Designing a minibinder against a Halanaerobium PRD domain

An arginine on one of the target's helices stood out in the modelled site: it hydrogen-bonded to the binder's backbone while also lying against a binder leucine. Arginine can play both roles because its charged tip sits on a hydrocarbon stem. The target was a PRD domain-containing protein from Halanaerobium, possibly a single domain of it, and the binder was a 66-residue minibinder. All structures and binding effects described here were predicted by computation, and none was measured in an experiment.

Target sequence: MDAKLKERLEILVAGDLLTEELKNKLESLLTDFEASYQVELNNDNAAMLVTHLPMALMRIKRGEAVEDLNEAVLTELKAEEFYTDCLDFIEKIEVETGIEIPEGEKNYLVLHFCNLIKQQRG

Starting binder sequence: GISFEELKKLMKEVAKEAKSEREFREKGMEVVKKHGLDPNDFGFVQNPKGEFVFYRLGKSYQSVNQ

This is the structural model for those sequences.
Amino acid sequence: MDAKLKERLEILVAGDLLTEELKNKLESLLTDFEASYQVELNNDNAAMLVTHLPMALMRIKRGEAVEDLNEAVLTELKAEEFYTDCLDFIEKIEVETGIEIPEGEKNYLVLHFCNLIKQQRG
Amino acid sequence: GISFEELKKLMKEVAKEAKSEREFREKGMEVVKKHGLDPNDFGFVQNPKGEFVFYRLGKSYQSVNQ
Repeated sequence: MDAKLKERLEILVAGDLLTEELKNKLESLLTDFEASYQVELNNDNAAMLVTHLPMALMRIKRGEAVEDLNEAVLTELKAEEFYTDCLDFIEKIEVETGIEIPEGEKNYLVLHFCNLIKQQRG
Repeated sequence: GISFEELKKLMKEVAKEAKSEREFREKGMEVVKKHGLDPNDFGFVQNPKGEFVFYRLGKSYQSVNQ
């Protein structure tokens, strides 16, 4: 995970938008993702992901609602080669953080991680 | 080119119409692209008060927060 992505997480902590504990867990989880799928996370490919994921988790902790994906998009997402792998990774995030992610947000996050793998393997 | 202060004014207009952080980010990225800038140099978030925050990477949070 490159220095600019780490800076994005630091900015969120400095703004009181993310806890230090959750930042440390996410850095570890994203590093494990890189190793597991042999991908590199950097500011060019993961800027939005590294911003959205912690913000979504903090929103979920506050009990805030999330939007579901359109059914047509969801059908296409489930056909992706890495769909199950990315879903398993989202479930690992749930276990490691103790935050239960609503299905709609899971699908949105899976879309992001699937796109990340596709961009590098594609 | 457009200054960061002018960009912030444009982001305030996007924020008036955005209904979610995702919409703010998506519309904000389009504005940044239209002005020949890389959206990956910026951040688009919504704080717990519901306010949209636009910032530039490589600067302190305080220097770019509204």

That arginine was target R8. The starting binder met the target through its second helix, both strands and several loops. Each round ranked a variant against the template, meaning the best design so far, and every substitution was made in the binder.

1. The first round changed N to L at position 40, G to A at position 43 and Y to F at position 61. Loop residue N40 had hydrogen-bonded to target R8, N43 and D44 and rested on A47, while G43 grazed target R8 and Y61 lay against target I11. The calculation strongly disfavored the variant, and no reliable bound arrangement emerged. Losing asparagine's polar side chain may have unsettled the loop, but the substitutions could not be judged separately.

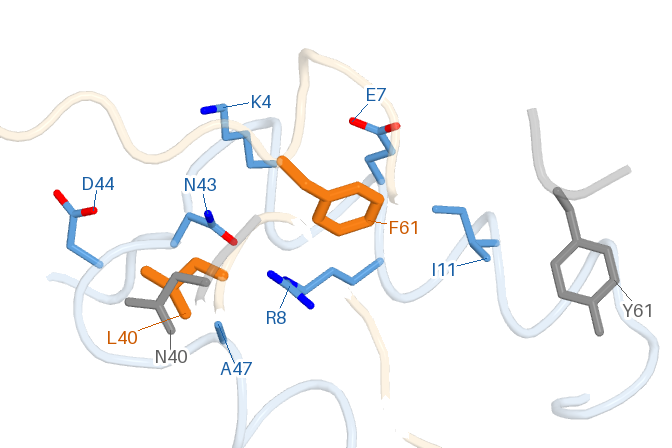
N to L at position 40 and Y to F at position 61, overlaid on the template's pose near target R8, I11 and N43, with old side chains gray, new ones orange and target residues blue. Only one of the repeated predictions is pictured each time, with dashes for its possible hydrogen bonds; a bond that most other predictions lack is treated as absent in the text.

2. Next came E to I at position 21, F to D at position 42 and L to M at position 57. Helix residue E21 had formed a salt bridge with target R59, the F42 backbone had hydrogen-bonded to target R8, and L57 had leaned on target E7 and R8. Binding was predicted to be much weaker, and the binder's placement was uncertain. Removing the charge pair and putting aspartate, a poor strand former, into the first strand were both plausible costs.

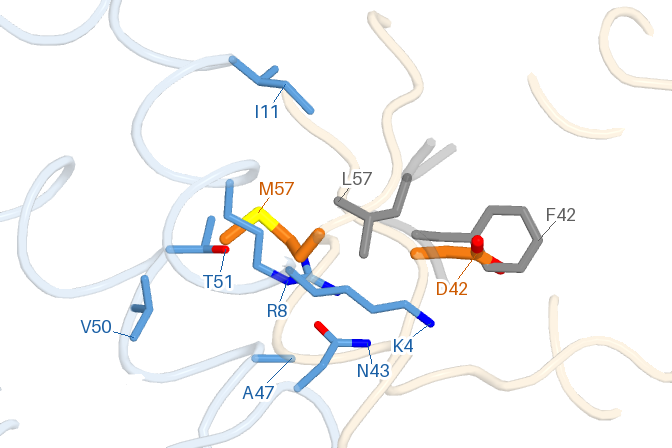
L to M at position 57 and F to D at position 42, overlaid on the template's pose near target K4, R8 and A47.

3. This round combined R to K at position 22, N to D at position 40 and D to S at position 41. R22 had paired with target E67 and touched Y108, N40 had made its loop hydrogen bonds, and D41 had only brushed target R8. The set was predicted to diminish binding sharply, leaving no dependable contacts to inspect. A new negative charge near target D44 was one possible cause.

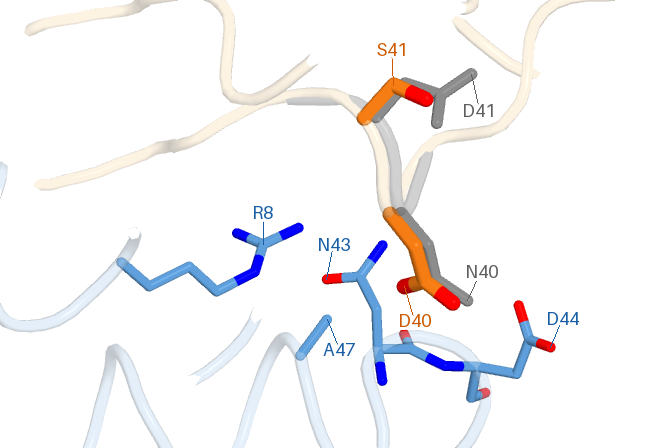
N to D at position 40 and D to S at position 41, overlaid on the template's pose beside target R8, N43 and D44.

4. A single substitution, N to M at position 47, altered a first-strand residue that had scarcely reached target L17. The variant was disfavored by the calculation and could not be placed with confidence. A more hydrophobic side chain near a leucine might have seemed suitable, and the faint original contact did not explain the loss.

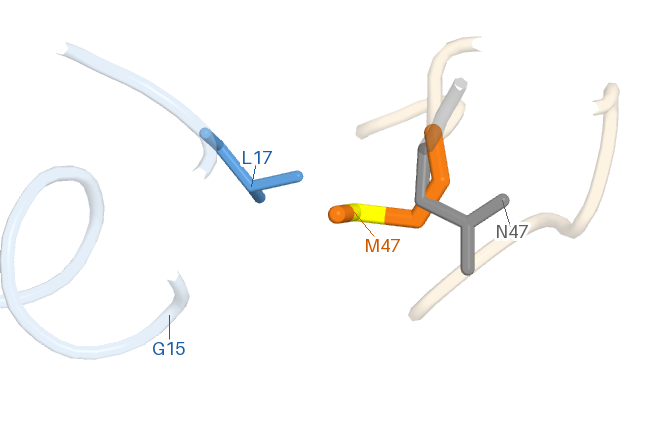
N to M at position 47, overlaid on the template's pose near target G15 and L17.

5. In the second strand, Y to S at position 55 replaced a ring that had rested against target I11. This design was predicted to bind far more weakly, with no trustworthy model of the complex. Serine kept a hydroxyl but lacked the ring, suggesting that the position needed bulk to cover the target's hydrophobic surface or to support the strand.

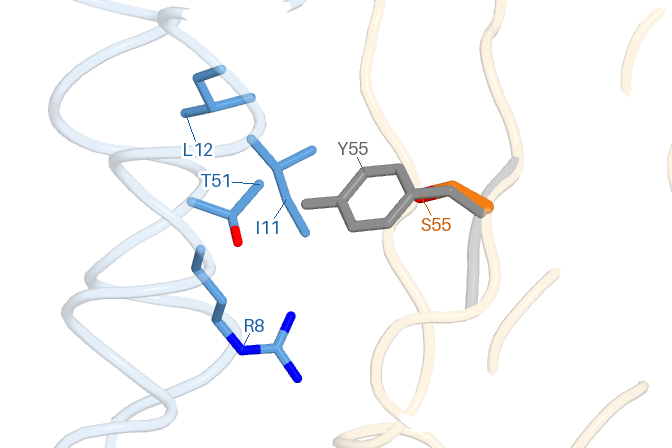
Y to S at position 55, overlaid on the template's pose near target R8, I11 and L12.

6. The substitutions were G to M at position 1, R to K at position 22 and R to E at position 25. G1 had no lasting target contact; on the second helix, R22 had engaged target E67 and Y108, and R25 had touched target M48 and hydrogen-bonded to Y108. The calculation favored this variant, which became the template. M1 stayed free of the target and K22 only skimmed its former partners, while E25 kept the contact with target M48 and hydrogen-bonded to H52. A carboxylate can accept a hydrogen bond from histidine, which offered a possible reason, although no substitution could be credited alone.

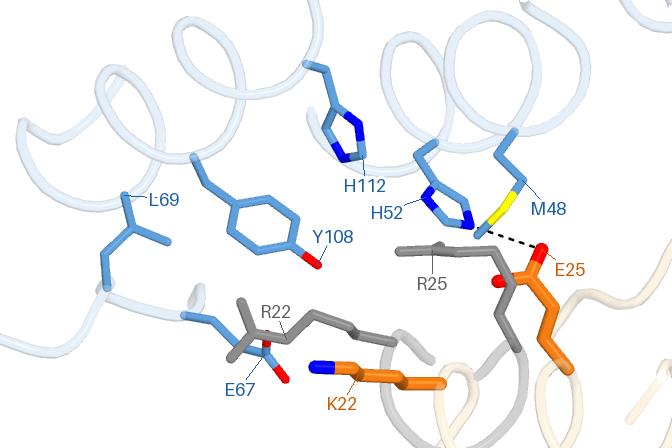
R to E at position 25 and R to K at position 22, with target M48, H52, E67 and Y108.

7. Three loop substitutions followed: N to Y at position 40, P to Q at position 48 and Y to N at position 61. The N40 backbone had bonded to target R8 and N43, P48 had sat against target R62, and Y61 against target I11. Together they were predicted to diminish binding greatly, and the new contacts could not be trusted. Crowding at position 40 or the loss of proline's rigidity might have contributed.

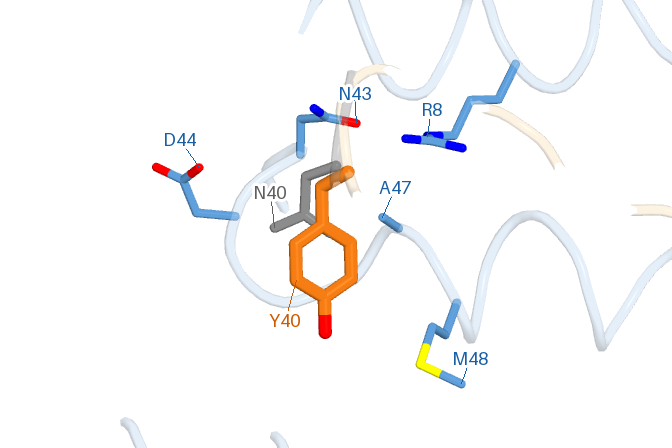
N to Y at position 40, overlaid on the template's pose among target R8, N43, D44 and A47.

8. This variant carried N to D at position 47, P to L at position 48 and V to L at position 53. N47 had lightly touched target L17, P48 had met target R62, and V53 had no consistent target partner. It was heavily disfavored by the calculation, with no convincing docked arrangement. Changing adjacent residues where the first strand entered a loop may have distorted the backbone there.

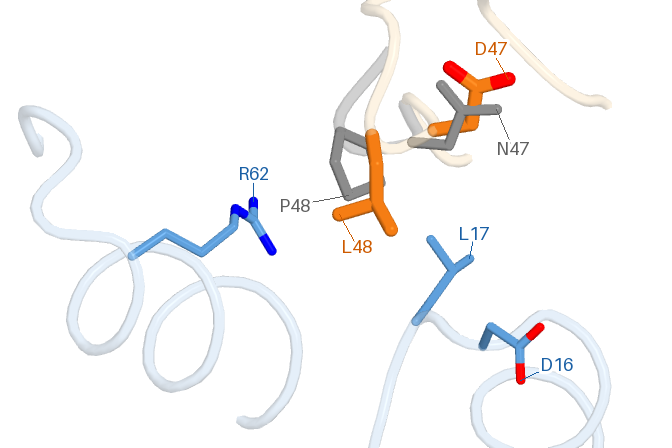
P to L at position 48 and N to D at position 47, overlaid on the template's pose near target D16, L17 and R62.

9. In the first strand, G to I at position 43 replaced a residue that had made only glancing contact with target R8. The substitution was predicted to boost binding and was carried forward. I43 nestled against target R8 and I11, while binder N40 gained contact with target A47, and both N40 and D41 gained hydrogen bonds to target N43. Isoleucine suits strands, and it probably filled space beside the arginine's stem while steadying the preceding loop.

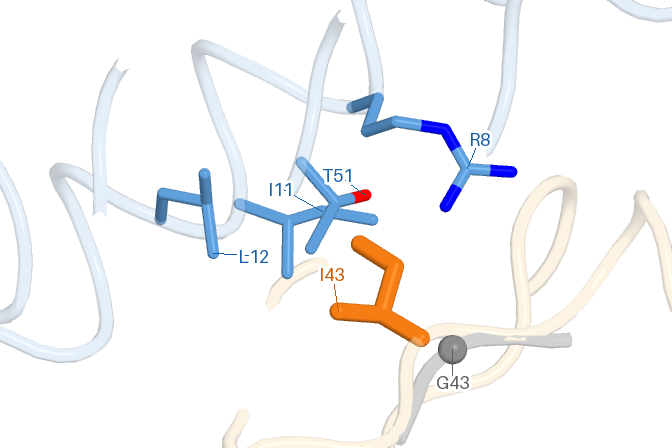
G to I at position 43, with target R8, I11, L12 and T51.

10. The next round made P to A at position 48, K to Q at position 59 and Y to L at position 61. P48 had contacted target R62 and Y61 target I11, whereas K59 had no regular partner. Predicted binding was essentially unchanged, so the template stayed. A48 still met target R62, Q59 remained unengaged, and L61 touched target I11 and A14, although binder L57 lost its contact with I11. These loops apparently tolerated one nonpolar contact standing in for another.

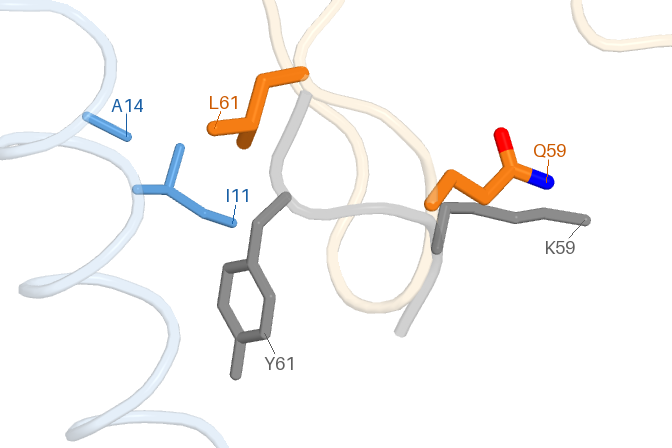
Y to L at position 61 and K to Q at position 59 near target I11 and A14, with the template overlaid on the variant's pose.

11. On the second helix, E to S at position 25 shortened the side chain that had touched target M48 and hydrogen-bonded to H52. The calculation rated the two designs about equally, and E25 was retained. S25 hardly reached target M48 and lacked the histidine bond. That bond therefore seemed dispensable, which weakened it as an explanation for round 6.

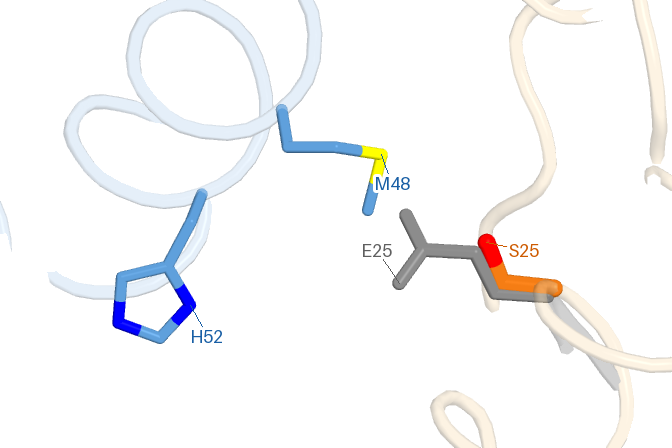
E to S at position 25, with target M48 and H52.

12. At the amino terminus, M to G at position 1 restored the starting residue in place of a methionine with no persistent target contact. The variant was predicted to bind more tightly and became the template. G1 did not engage the target either, so the contacts offered no explanation.

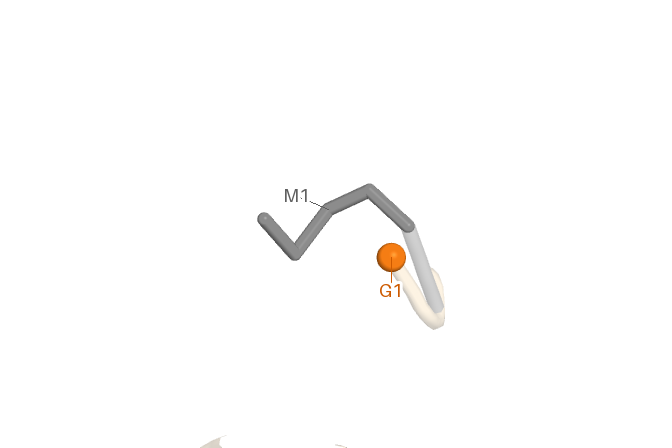
M to G at position 1, with no target residue close enough to be drawn.

13. The substitution I to E at position 43 put a charge where isoleucine had lain against target R8 and I11. Much weaker binding was predicted, and the binder's position became unreliable. Although glutamate can pair with arginine, this spot appeared to call for nonpolar contact with the arginine's stem and the neighboring isoleucine, where burying a carboxylate would be costly.

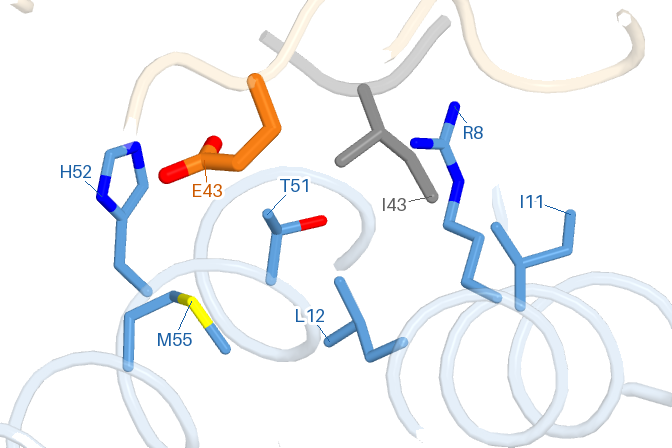
I to E at position 43, with target R8, I11, L12 and T51.

14. Further along the first strand, V to F at position 45 enlarged a residue that had rested on target M55. The calculation disfavored it by a wide margin. F45 lay against target G15 and L17 instead, while binder P48 lost contact with target R62 and binder Y55 with target L17. The ring was probably too large for valine's space and gained its contacts at its neighbors' expense.

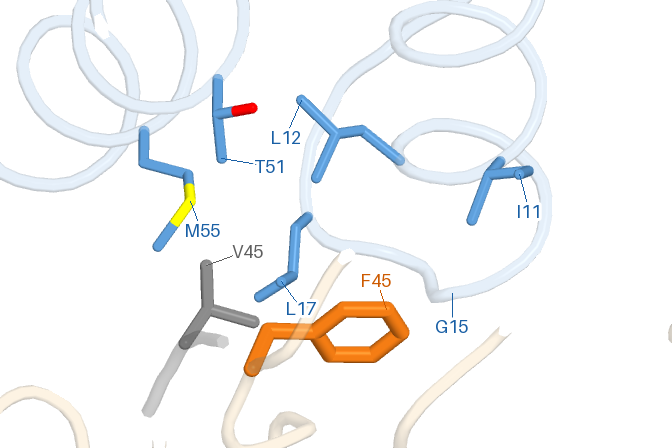
V to F at position 45, with target G15, L17 and M55.

15. In the second strand, V to I at position 53 lengthened a side chain that had just reached target L17. Predicted binding stayed about level, and the template was kept. I53 made no sustained target contact, so the extra carbon presumably had little to contribute.

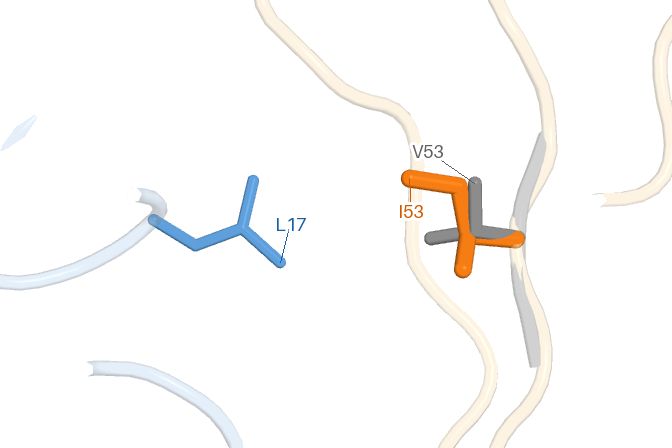
V to I at position 53, near target L17.

16. This round joined N to H at position 40, I to S at position 43 and Y to I at position 55. N40 had engaged target R8, N43 and A47, I43 had covered target R8 and I11, and Y55 had spanned target I11 and L17. The combination was predicted to diminish binding severely and gave no credible bound structure. Reduced hydrophobic coverage would fit rounds 5 and 9, though the histidine could also have mattered.

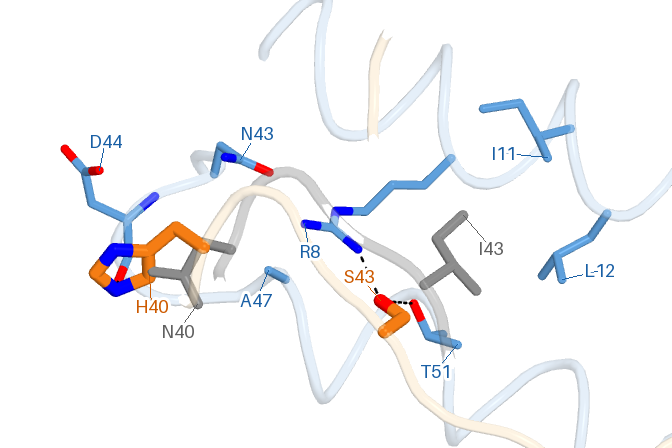
N to H at position 40 and I to S at position 43, with target R8, I11, N43 and A47.

17. Another variant carried E to L at position 21, I to W at position 43 and L to N at position 57. E21 had paired with target R59, I43 had met target R8 and I11, and L57 had lain along target K4, E7 and R8. It was predicted to bind much more weakly, and its placement was unresolved. A lost salt bridge, an oversized tryptophan or a polar replacement for leucine could each have been responsible.

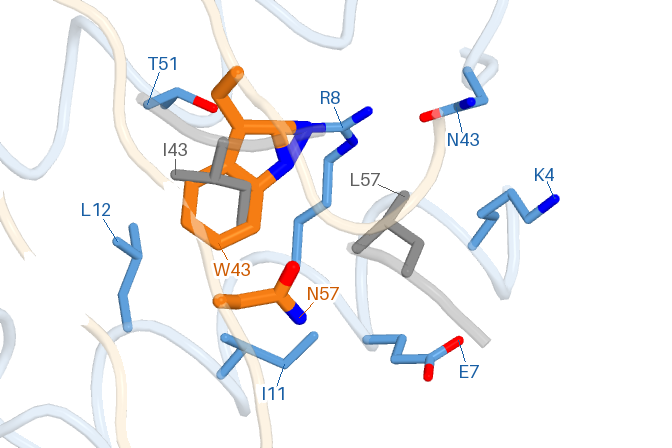
I to W at position 43 and L to N at position 57, with target K4, E7, R8 and I11.

18. Here the substitutions were G to M at position 1, E to S at position 25 and V to L at position 53. G1 had no stable partner, E25 had contacted target M48 and H52, and V53 had brushed target L17. The calculation disfavored the variant. Neither M1 nor S25 held a target contact, and L53 settled against target L17 while binder Y55 lost it. Leucine may have displaced the tyrosine, but round 12 had already shown a predicted cost for methionine at position 1.

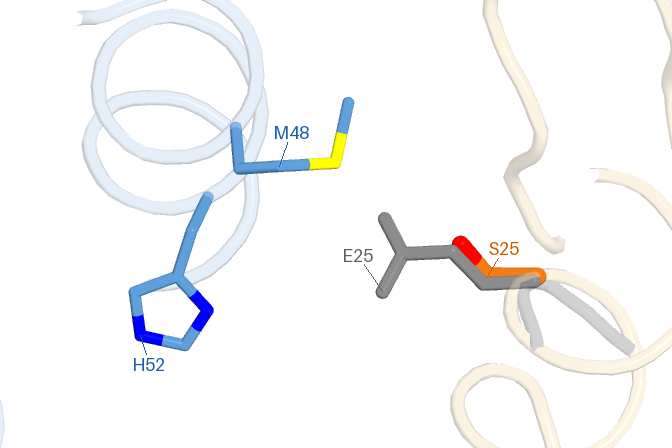
E to S at position 25, beside target M48 and H52.

The best design overall was the template from round 12, which was predicted to bind far more tightly than the start and had a confidently modelled interface. It carried R to K at position 22, R to E at position 25 and G to I at position 43.

Final binder sequence: GISFEELKKLMKEVAKEAKSEKEFEEKGMEVVKKHGLDPNDFIFVQNPKGEFVFYRLGKSYQSVNQ

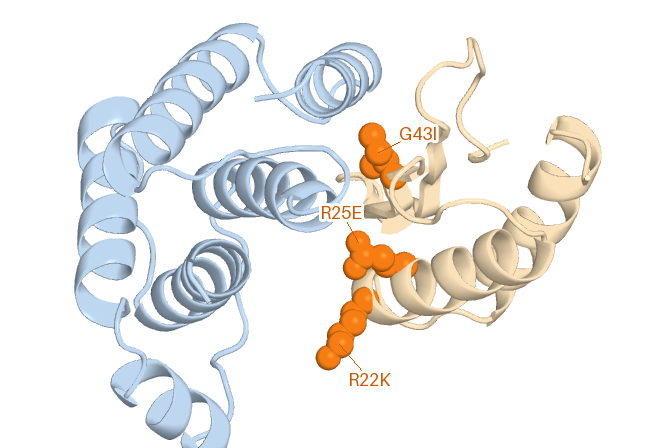
The whole final complex, with the target pale blue, the binder pale orange and side chains that differ from the start shown as orange spheres.

The predictions favored a binder whose strands presented well-fitted hydrophobic side chains: isoleucine at position 43 against target R8 and I11, a compact valine at 45 against target M55, and tyrosine at 55 across target I11 and L17. Single substitutions supported each preference, making these the firmest lessons.

Around that center, the favored design bonded to target R8 through the backbones of N40 and F42 and laid L57 along target K4, E7 and R8. Its acidic E21 and D41 formed salt bridges with target R59 and K4, respectively. These binder positions were changed only in groups, so their individual needs remained uncertain. Position 25 accepted glutamate or serine, position 53 valine or isoleucine, and positions 48 and 61 tolerated alanine and leucine in the same variant. Glycine at 1 and asparagine at 47 were preferred to methionine for reasons the contacts did not reveal.

The predictions argued against a negative charge at position 43, a bulky ring at 45 and a small polar residue at 55. They also suggested caution with binder N40, since every combination that replaced it was strongly disfavored.